The surface that this nanobody covered ran across several β-strands and out onto the neighbouring loops, mixing hydrophobic side chains with hydroxyl groups and a few charges. It belonged to a ChsH2 C-terminal OB-fold domain-containing protein from Bacillales, and the sequence used may be just one domain of that protein. Every structure and every effect on binding described here came from computational prediction, not from laboratory testing.

Target: MKVYQCAHCEYASVSSKYRCPSCGTGSLQEQEVSSKGSVYSYTDIHIAPAEFAHLAPYTVVLVQLDEAKVKVTVRMNSEVSIGDAVDLDHVENGAYVYTK

Starting nanobody: QVQLVESGGGLVQAGGSLRLSCAASGNLLELYFVGWYRQTPGSQRELVATIAHYGGNYAGNTNYVDSVKGRFTISGDNAKNTVYLQMSSLKPEDTAVYYCNLVLVDLRDLSTYDYWGQGTQVTVSS

This is the structural model for those sequences.
Amino acid sequence: MKVYQCAHCEYASVSSKYRCPSCGTGSLQEQEVSSKGSVYSYTDIHIAPAEFAHLAPYTVVLVQLDEAKVKVTVRMNSEVSIGDAVDLDHVENGAYVYTK
Amino acid sequence: QVQLVESGGGLVQAGGSLRLSCAASGNLLELYFVGWYRQTPGSQRELVATIAHYGGNYAGNTNYVDSVKGRFTISGDNAKNTVYLQMSSLKPEDTAVYYCNLVLVDLRDLSTYDYWGQGTQVTVSS
């Protein structure tokens, strides 16, 4: 999977951007990494912002990737616990869906 | 930009209590995760506890590593943009530098912004 990390700050994205939107001065560096990771944190989204209202309810899971110093935001449909080993299952509507 | 300032560390006897504070300032989003980490010399930072913030509330999704369950409590105060780690029944093995971490999540493109405080020393004497 491709991840994009700022050379100057802690910003990270699964989407490419022209310039780091966090610090404004860094360029994003593309890395090809394994999608495997561990659950770092999560929360249930019952009422989403208008742009994402059609996806609610869902669980937003923050995953620490095993092979990159980056955390990525994913969806999961199963129960999660901190430290669970997880991996990419599929992409749905532009979002990464993970499973145990 | 988000900035984090930790406070509340210090020297305490075993069995004692401390409350760490992590004050956040800057442009916060609707969804972010706050974590407390700790680190001893020669080790990687270890996650201690996490709390999620969504929609103007600390939503009660709190998680702890097993070694601190029942002794540490993470909580948040929306009015002060501050997250606390209440540490009780402290042991010498809890001695470490404690770091606050905040991960902003932009729900539009699922990008993350990872911020760290400078750390606060906690020393538990026997």

Residues are numbered sequentially along each chain, without an antibody numbering scheme. All substitutions were in the binder, and each mutant was compared with the parent sequence, meaning the best design up to that point.

Predicted binding, given Tyr113→Phe, stayed level, and the parent sequence was kept. In CDR3, tyrosine had rested against the target's Tyr11, Pro21 and Ser22, while phenylalanine kept Tyr11 and Pro21. The ring preserved most of the packing, so the hydroxyl seemed dispensable.

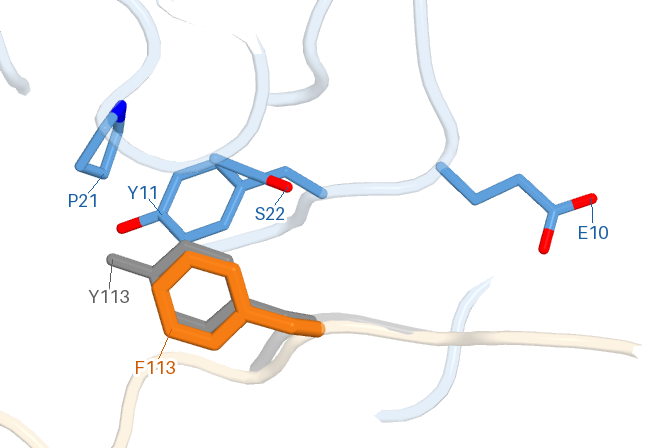
Tyr113→Phe beside target Tyr11, Pro21 and Ser22, with the old side chain gray, the new one orange and target residues blue. The close-ups each come from a single predicted structure, whose polar contacts are dashed; the text follows the consensus of the predictions, so the two can differ.

What Gly55→Phe did was boost predicted binding, and this mutant became the parent sequence. The CDR2 glycine had made no lasting contact, whereas the new ring lay against the target's Pro49 and Phe52. Proline and aromatic rings offer broad nonpolar faces, and covering them probably explained the gain.

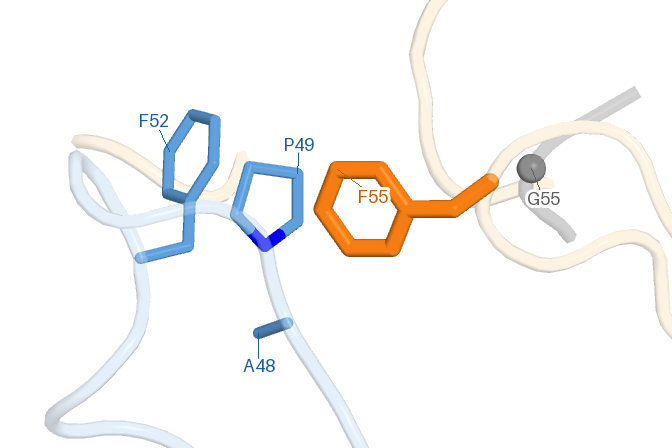
Gly55→Phe with target Ala48, Pro49 and Phe52.

The verdict on Phe33→Tyr/Ala59→His/Asp109→Tyr was strongly destabilizing for predicted binding, and the mutant was dropped. Phe33 in CDR1 had covered the target's Ser41, Tyr42, Thr43 and Leu62, Asp109 in CDR3 had formed a salt bridge with target Lys17, and Ala59 in CDR2 had no stable partner. The mutant could not be placed reliably on the target, so the damage could not be traced to any one substitution.

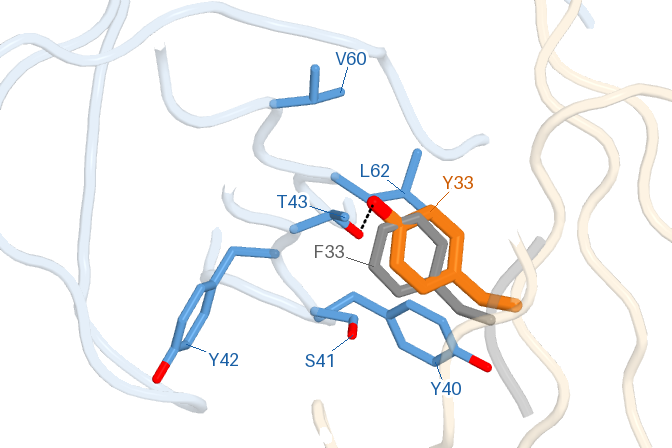
Phe33→Tyr with the target's Tyr40 to Thr43, Val60 and Leu62.

After Val105→Leu/Leu110→Arg, both in CDR3, modelled binding was better than that of the parent sequence, and both were carried forward. Valine had nestled against the target's Leu62 and Thr73, which leucine only grazed. Arg110 gave up leucine's contacts with Thr73 and hydrogen-bonded to the backbone of target Gly94. Arginine's long reach suits backbone carbonyls, making that bond a plausible benefit, although neither substitution was tested alone.

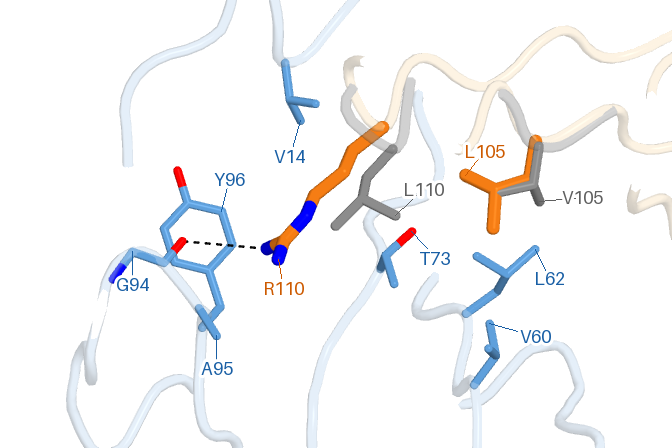
Val105→Leu/Leu110→Arg with target Leu62, Thr73, Gly94 and Tyr96.

Given Leu105→Asp, expected binding dropped sharply, and leucine stayed. Leucine had lightly touched the target's Val60, Leu62 and Thr73, and aspartate made a hydrogen bond to Thr73. That bond probably could not repay the cost of stripping water from a carboxylate in such nonpolar surroundings.

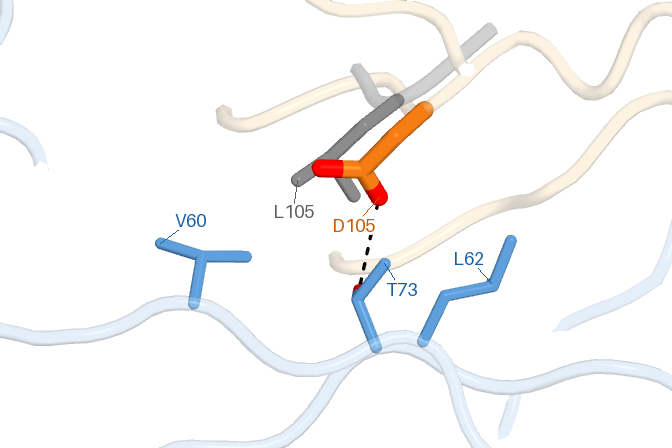
Leu105→Asp with target Val60, Leu62 and Thr73.

Phe33→Tyr/Thr50→Val greatly reduced predicted binding and was discarded. Tyr33 gained a hydrogen bond to the target's Thr43 but lost contact with Tyr42. In CDR2, Val50 still touched target Tyr40 and Ser41 but, lacking a hydroxyl, could not keep threonine's hydrogen bond to Ser41. The binder's framework residue Asn61 also lost contacts along this strand, suggesting a close fit easily upset by either substitution.

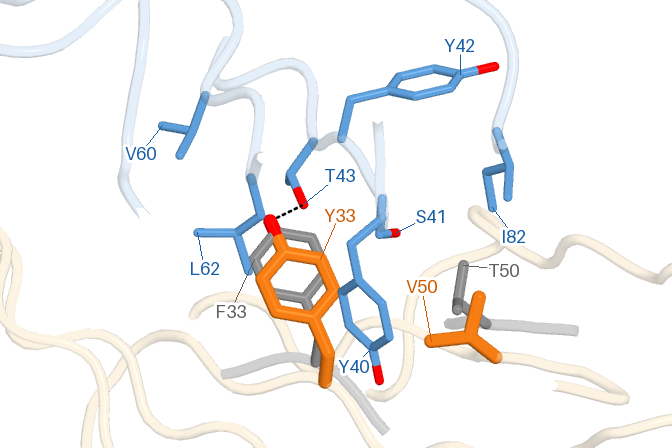
Phe33→Tyr/Thr50→Val with the target's Tyr40 to Thr43 and Leu62.

Tyr54→Leu/Tyr113→Arg was judged neutral for computed binding, leaving the parent sequence in place. Tyr54 in CDR2 had touched the target's Ile45 and hydrogen-bonded to the Asp44 backbone, whereas leucine settled against Thr43. Arg113 retained target Tyr11 and reached Ser22, but lost Pro21 and a hydrogen bond to Lys17. The replacement contacts may have roughly offset the losses.

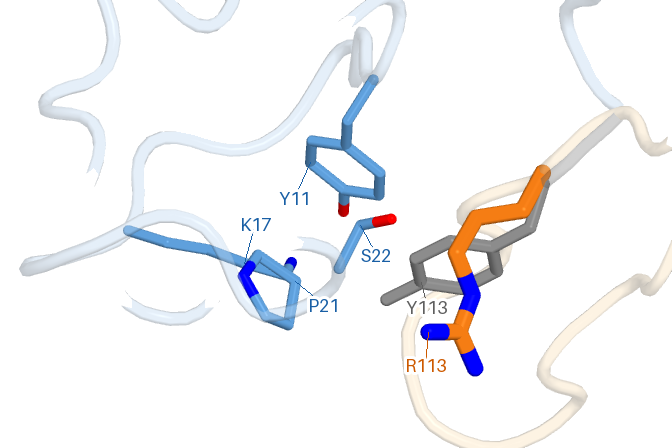
Tyr113→Arg with target Tyr11, Lys17, Pro21 and Ser22.

Predicted binding after Val34→Phe/Arg108→Gln was far worse than that of the parent sequence, which was retained. Arg108 in CDR3 had formed a salt bridge with the target's Glu51, while neutral glutamine merely brushed Phe52. Val34 in CDR1 had no persistent contact, and phenylalanine only skimmed target Tyr40. The lost charge pair could have been responsible, as could crowding of the binder by the larger ring.

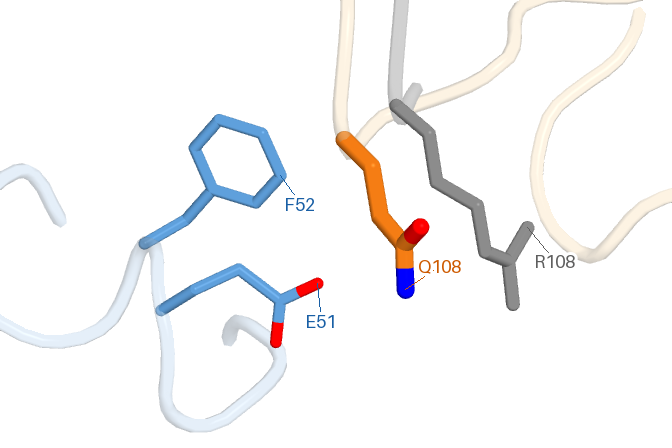
Arg108→Gln with target Glu51 and Phe52.

Modelled binding, given Glu30→Asp/Asp109→Ser, fell steeply, and neither substitution was kept. Shortening the CDR1 glutamate loosened its contact with the target's Phe52. Asp109 had held target Ser15 through packing and a backbone hydrogen bond, and Lys17 through a salt bridge, but serine held neither. The binder's Ser111 lost its bond to Lys17 too, so a small polar network seemed to have come apart.

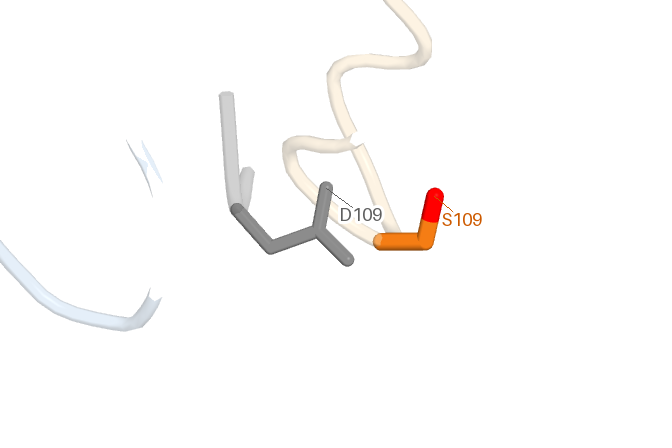
Asp109→Ser, with the old binder laid onto the new pose and no target residue close enough to be drawn.

What Ser111→Gly did was reduce expected binding, so serine stayed. Its hydroxyl had hydrogen-bonded to the target's Lys17, whereas glycine sat only loosely beside Tyr11, Ala12 and Ser13. The binder's Asp109 also lost its salt bridge to Lys17 and its bond to Ser15, despite finding one to Tyr11. Serine probably helped to organize this stretch of CDR3, which glycine would leave more flexible.

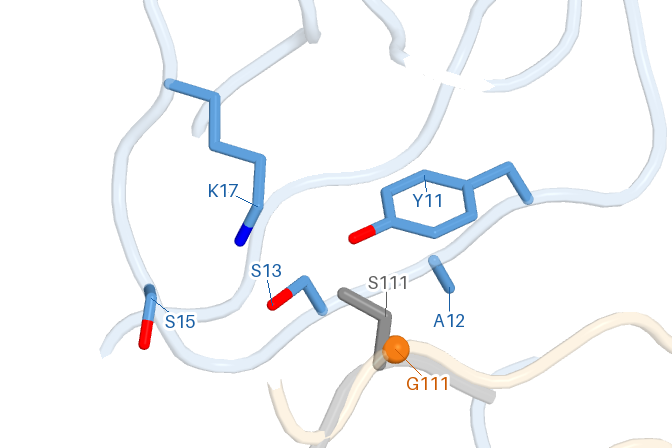
Ser111→Gly with target Tyr11, Ser13, Ser15 and Lys17.

The verdict on His53→Tyr/Leu105→Val was stabilizing for predicted binding, and this became the parent sequence. The restored valine fitted against the target's Leu62 more firmly than leucine had. Neither residue at CDR2 position 53 held the target, but nearby the binder's Tyr54 moved its hydrogen bond from the backbone of target Asp44 to that of His46, Phe55 gained Ile45, and Tyr58 reached Ile47. Tyr53 may have reshaped the loop, though its share could not be separated from valine's.

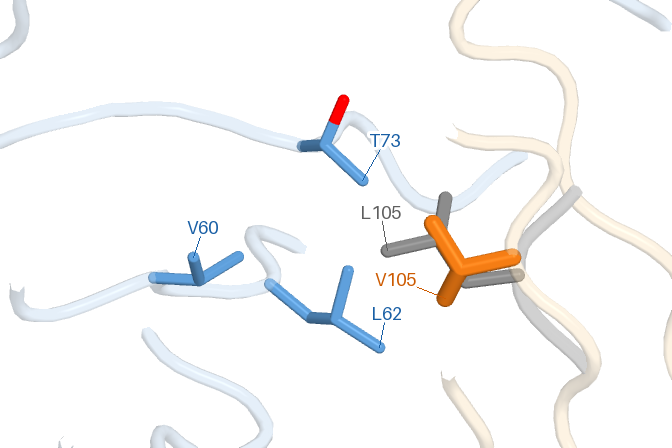
Leu105→Val with target Val60, Leu62 and Thr73.

After Thr50→Val/Arg110→Val, computed binding was much worse than that of the parent sequence, and the mutant was set aside. Val50 again forfeited the hydrogen bond to the target's Ser41. Val110, short and nonpolar, lost the bond to the target's Gly94 backbone and only skirted Val14, Ser15 and Thr73. Both mutants containing Val50 had now fared badly, implicating the threonine hydroxyl without isolating it.

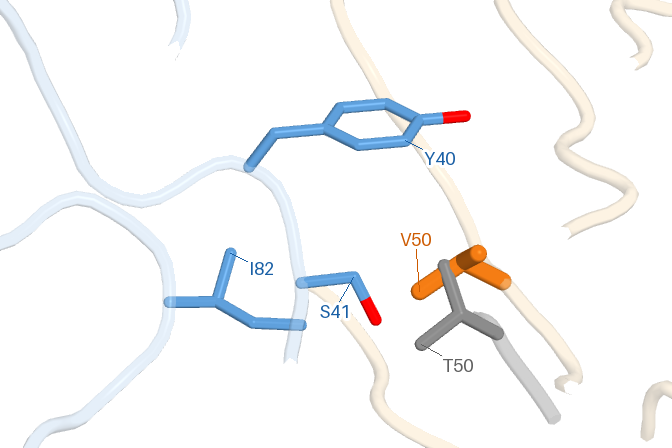
Thr50→Val with target Tyr40, Ser41 and Ile82.

Given Leu29→Tyr/Tyr54→Phe, predicted binding dropped, and the parent sequence stood. Position 29 in CDR1 had no lasting target contact in either form. Phe54 kept the target's Ile45 and added Ala48 and Pro49, but lost the hydrogen bond to the His46 backbone. That bond may have mattered in this parent, although the earlier tolerance of Leu54 argued against a strict need for tyrosine.

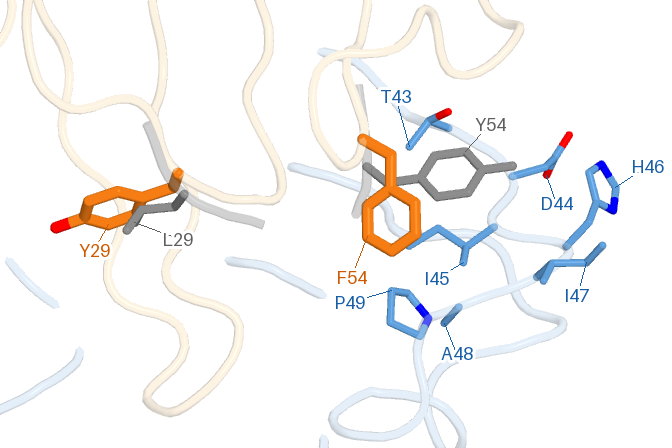
Leu29→Tyr/Tyr54→Phe with the target's Thr43 to Pro49.

Glu30→Asp alone left modelled binding as it was, and was not adopted. Both acids made only glancing contact with the target's Phe52, so little was at stake. In hindsight, this pointed to Asp109→Ser as the likelier cause of the steep fall when the two were combined.

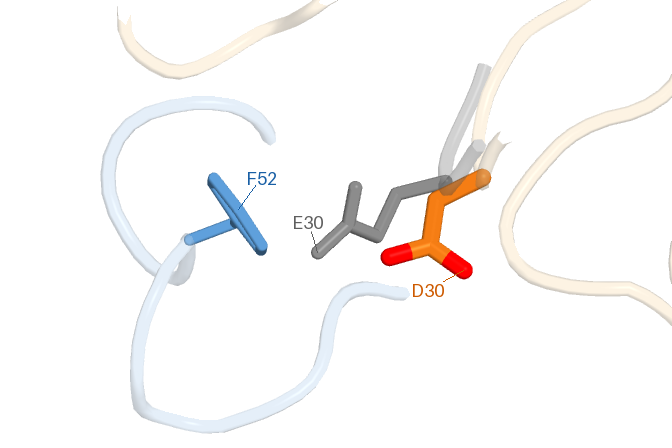
Glu30→Asp with target Phe52.

Leu104→Ser was judged neutral for expected binding, so the parent sequence was unchanged. Neither side chain at this CDR3 position engaged the target. Elsewhere, the binder's Tyr37 gained a hydrogen bond to target Tyr40 and its Leu47 reached target Ile82, while a few packing contacts lapsed, with no apparent net effect.

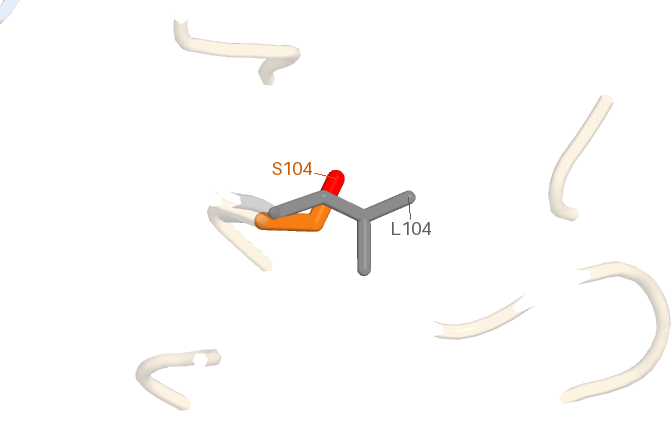
Leu104→Ser, with no target residue close enough to be drawn.

Predicted binding after Leu29→Tyr/Leu104→Ser/Leu107→Pro was better than that of the parent sequence, and all three were carried forward. Positions 29 and 104 still had no steady partner. In CDR3, Leu107 had touched the target's Phe52 and Leu55, and proline kept only Phe52. The contacts did not explain the gain. Proline might have stiffened the loop in a useful shape, but it was never tested alone.

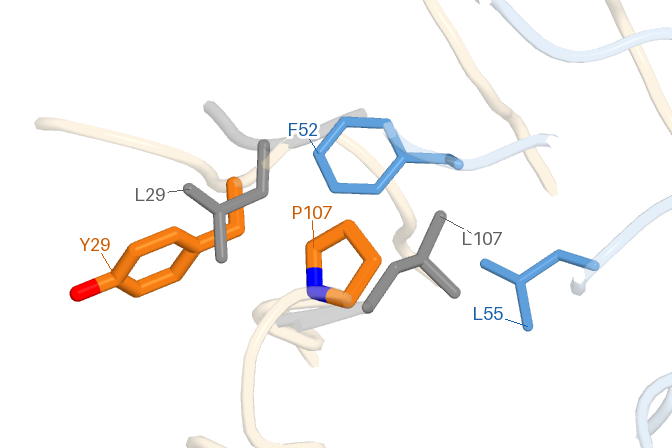
Leu29→Tyr/Leu107→Pro with target Phe52 and Leu55.

Computed binding, given Glu30→Asp/Arg110→Leu, declined, and the mutant was dropped. Asp30 lost touch with the target's Phe52. Arg110 had bonded to the target's Gly94 backbone and lain against Tyr96, whereas leucine turned to Leu55 and Thr73, and the binder's Asp109 let go of target Ser15. Since Glu30→Asp had been neutral in an earlier parent, losing arginine was the likelier cause.

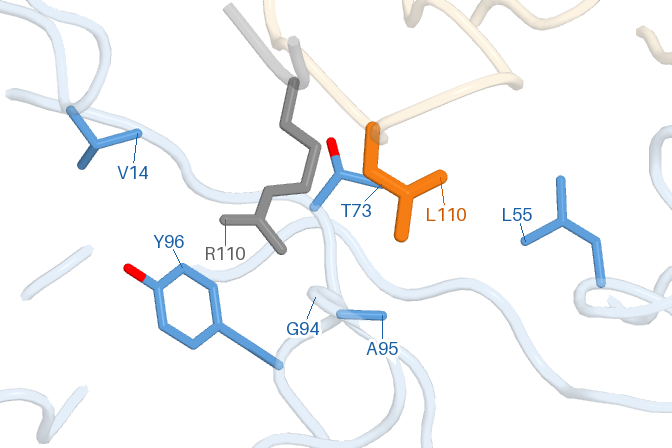
Arg110→Leu with target Leu55, Thr73, Gly94 and Tyr96.

What Tyr113→Arg/Asp114→Leu did was severely reduce predicted binding, and it was rejected. Tyr113 had leaned on the target's Tyr11 and Pro21, and Asp114 in CDR3 had formed a salt bridge with target Lys71. No trustworthy arrangement of the complex emerged. Arg113 had been tolerated earlier, so suspicion fell on removing the acid opposite that lysine.

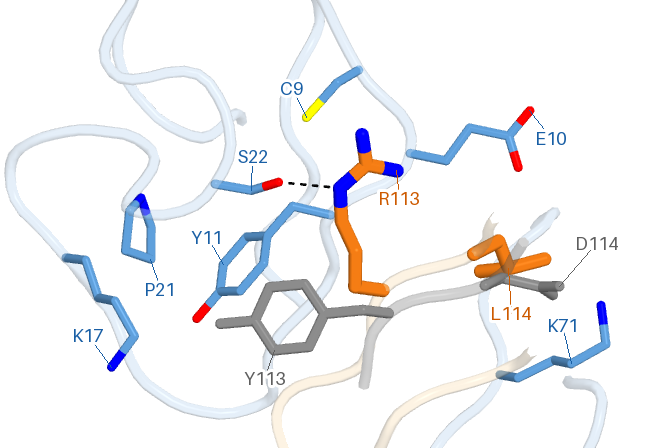
Tyr113→Arg/Asp114→Leu with target Tyr11, Pro21 and Lys71.

The verdict on Phe55→Ile/Asp114→Trp was heavily destabilizing for modelled binding, and the parent sequence remained. Phe55 had spanned the target's Ile45, Ala48, Pro49, Phe52 and Leu55, a patch that a smaller, branched side chain would probably cover less well. Tryptophan could not replace the salt bridge to target Lys71. The mutant's placement was again too uncertain to read, and either loss might have sufficed.

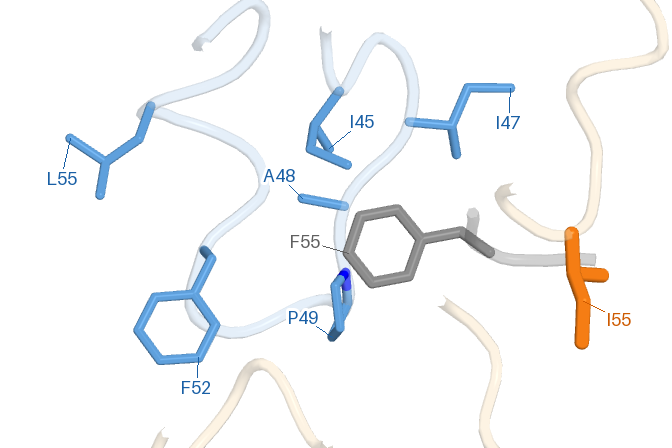
Phe55→Ile with target Ile45, Ala48, Pro49, Phe52 and Leu55.

The best design overall carried Leu29→Tyr/His53→Tyr/Gly55→Phe/Leu104→Ser/Leu107→Pro/Leu110→Arg. Its interface was modelled with confidence, and its predicted binding was far better than that of the starting nanobody.

Final nanobody: QVQLVESGGGLVQAGGSLRLSCAASGNLYELYFVGWYRQTPGSQRELVATIAYYFGNYAGNTNYVDSVKGRFTISGDNAKNTVYLQMSSLKPEDTAVYYCNLVSVDPRDRSTYDYWGQGTQVTVSS

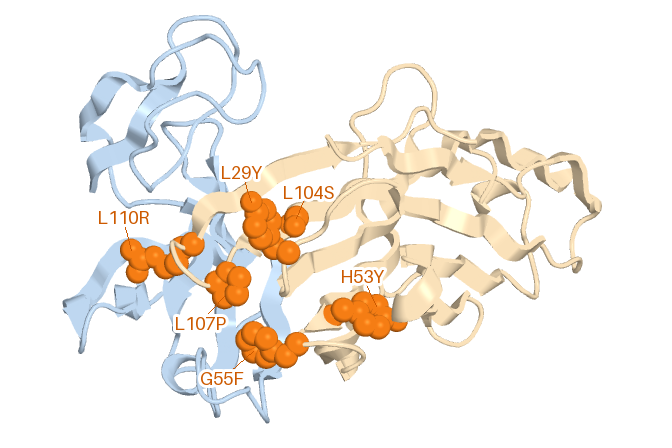
The whole final complex, with the target pale blue, the binder pale orange and side chains that differ from the start as orange spheres.

The predictions favored a binder that covered this target's nonpolar patches closely. The clearest single gain was an aromatic ring at binder position 55, over target Pro49 and Phe52, a patch also touched by the binder's Pro107. Position 105 suited a compact hydrophobic residue such as valine near target Leu62 and Thr73. Along the target strand from Tyr40 to Asp44, the binder's Phe33 supplied packing while its Tyr37, Asn61, Asn63 and Asn101 supplied hydrogen bonds. Threonine appeared preferable to valine at position 50, although in the final model it contacted target Ile82 rather than Ser41.

In CDR3, the predictions favored polar side chains matched to their partners: Asp109 and Ser111 for target Lys17, Asp114 for target Lys71, Arg108 for target Glu51, and Arg110 for the target's Gly94 backbone and Tyr96. Binder positions 30, 104 and 113 were more forgiving. The substitutions most clearly worth avoiding were an acid at 105 and glycine at 111. On the less direct evidence of combined mutants, the predictions also argued against adding a hydroxyl to Phe33, giving up the ring at 55, or removing any of those CDR3 charges.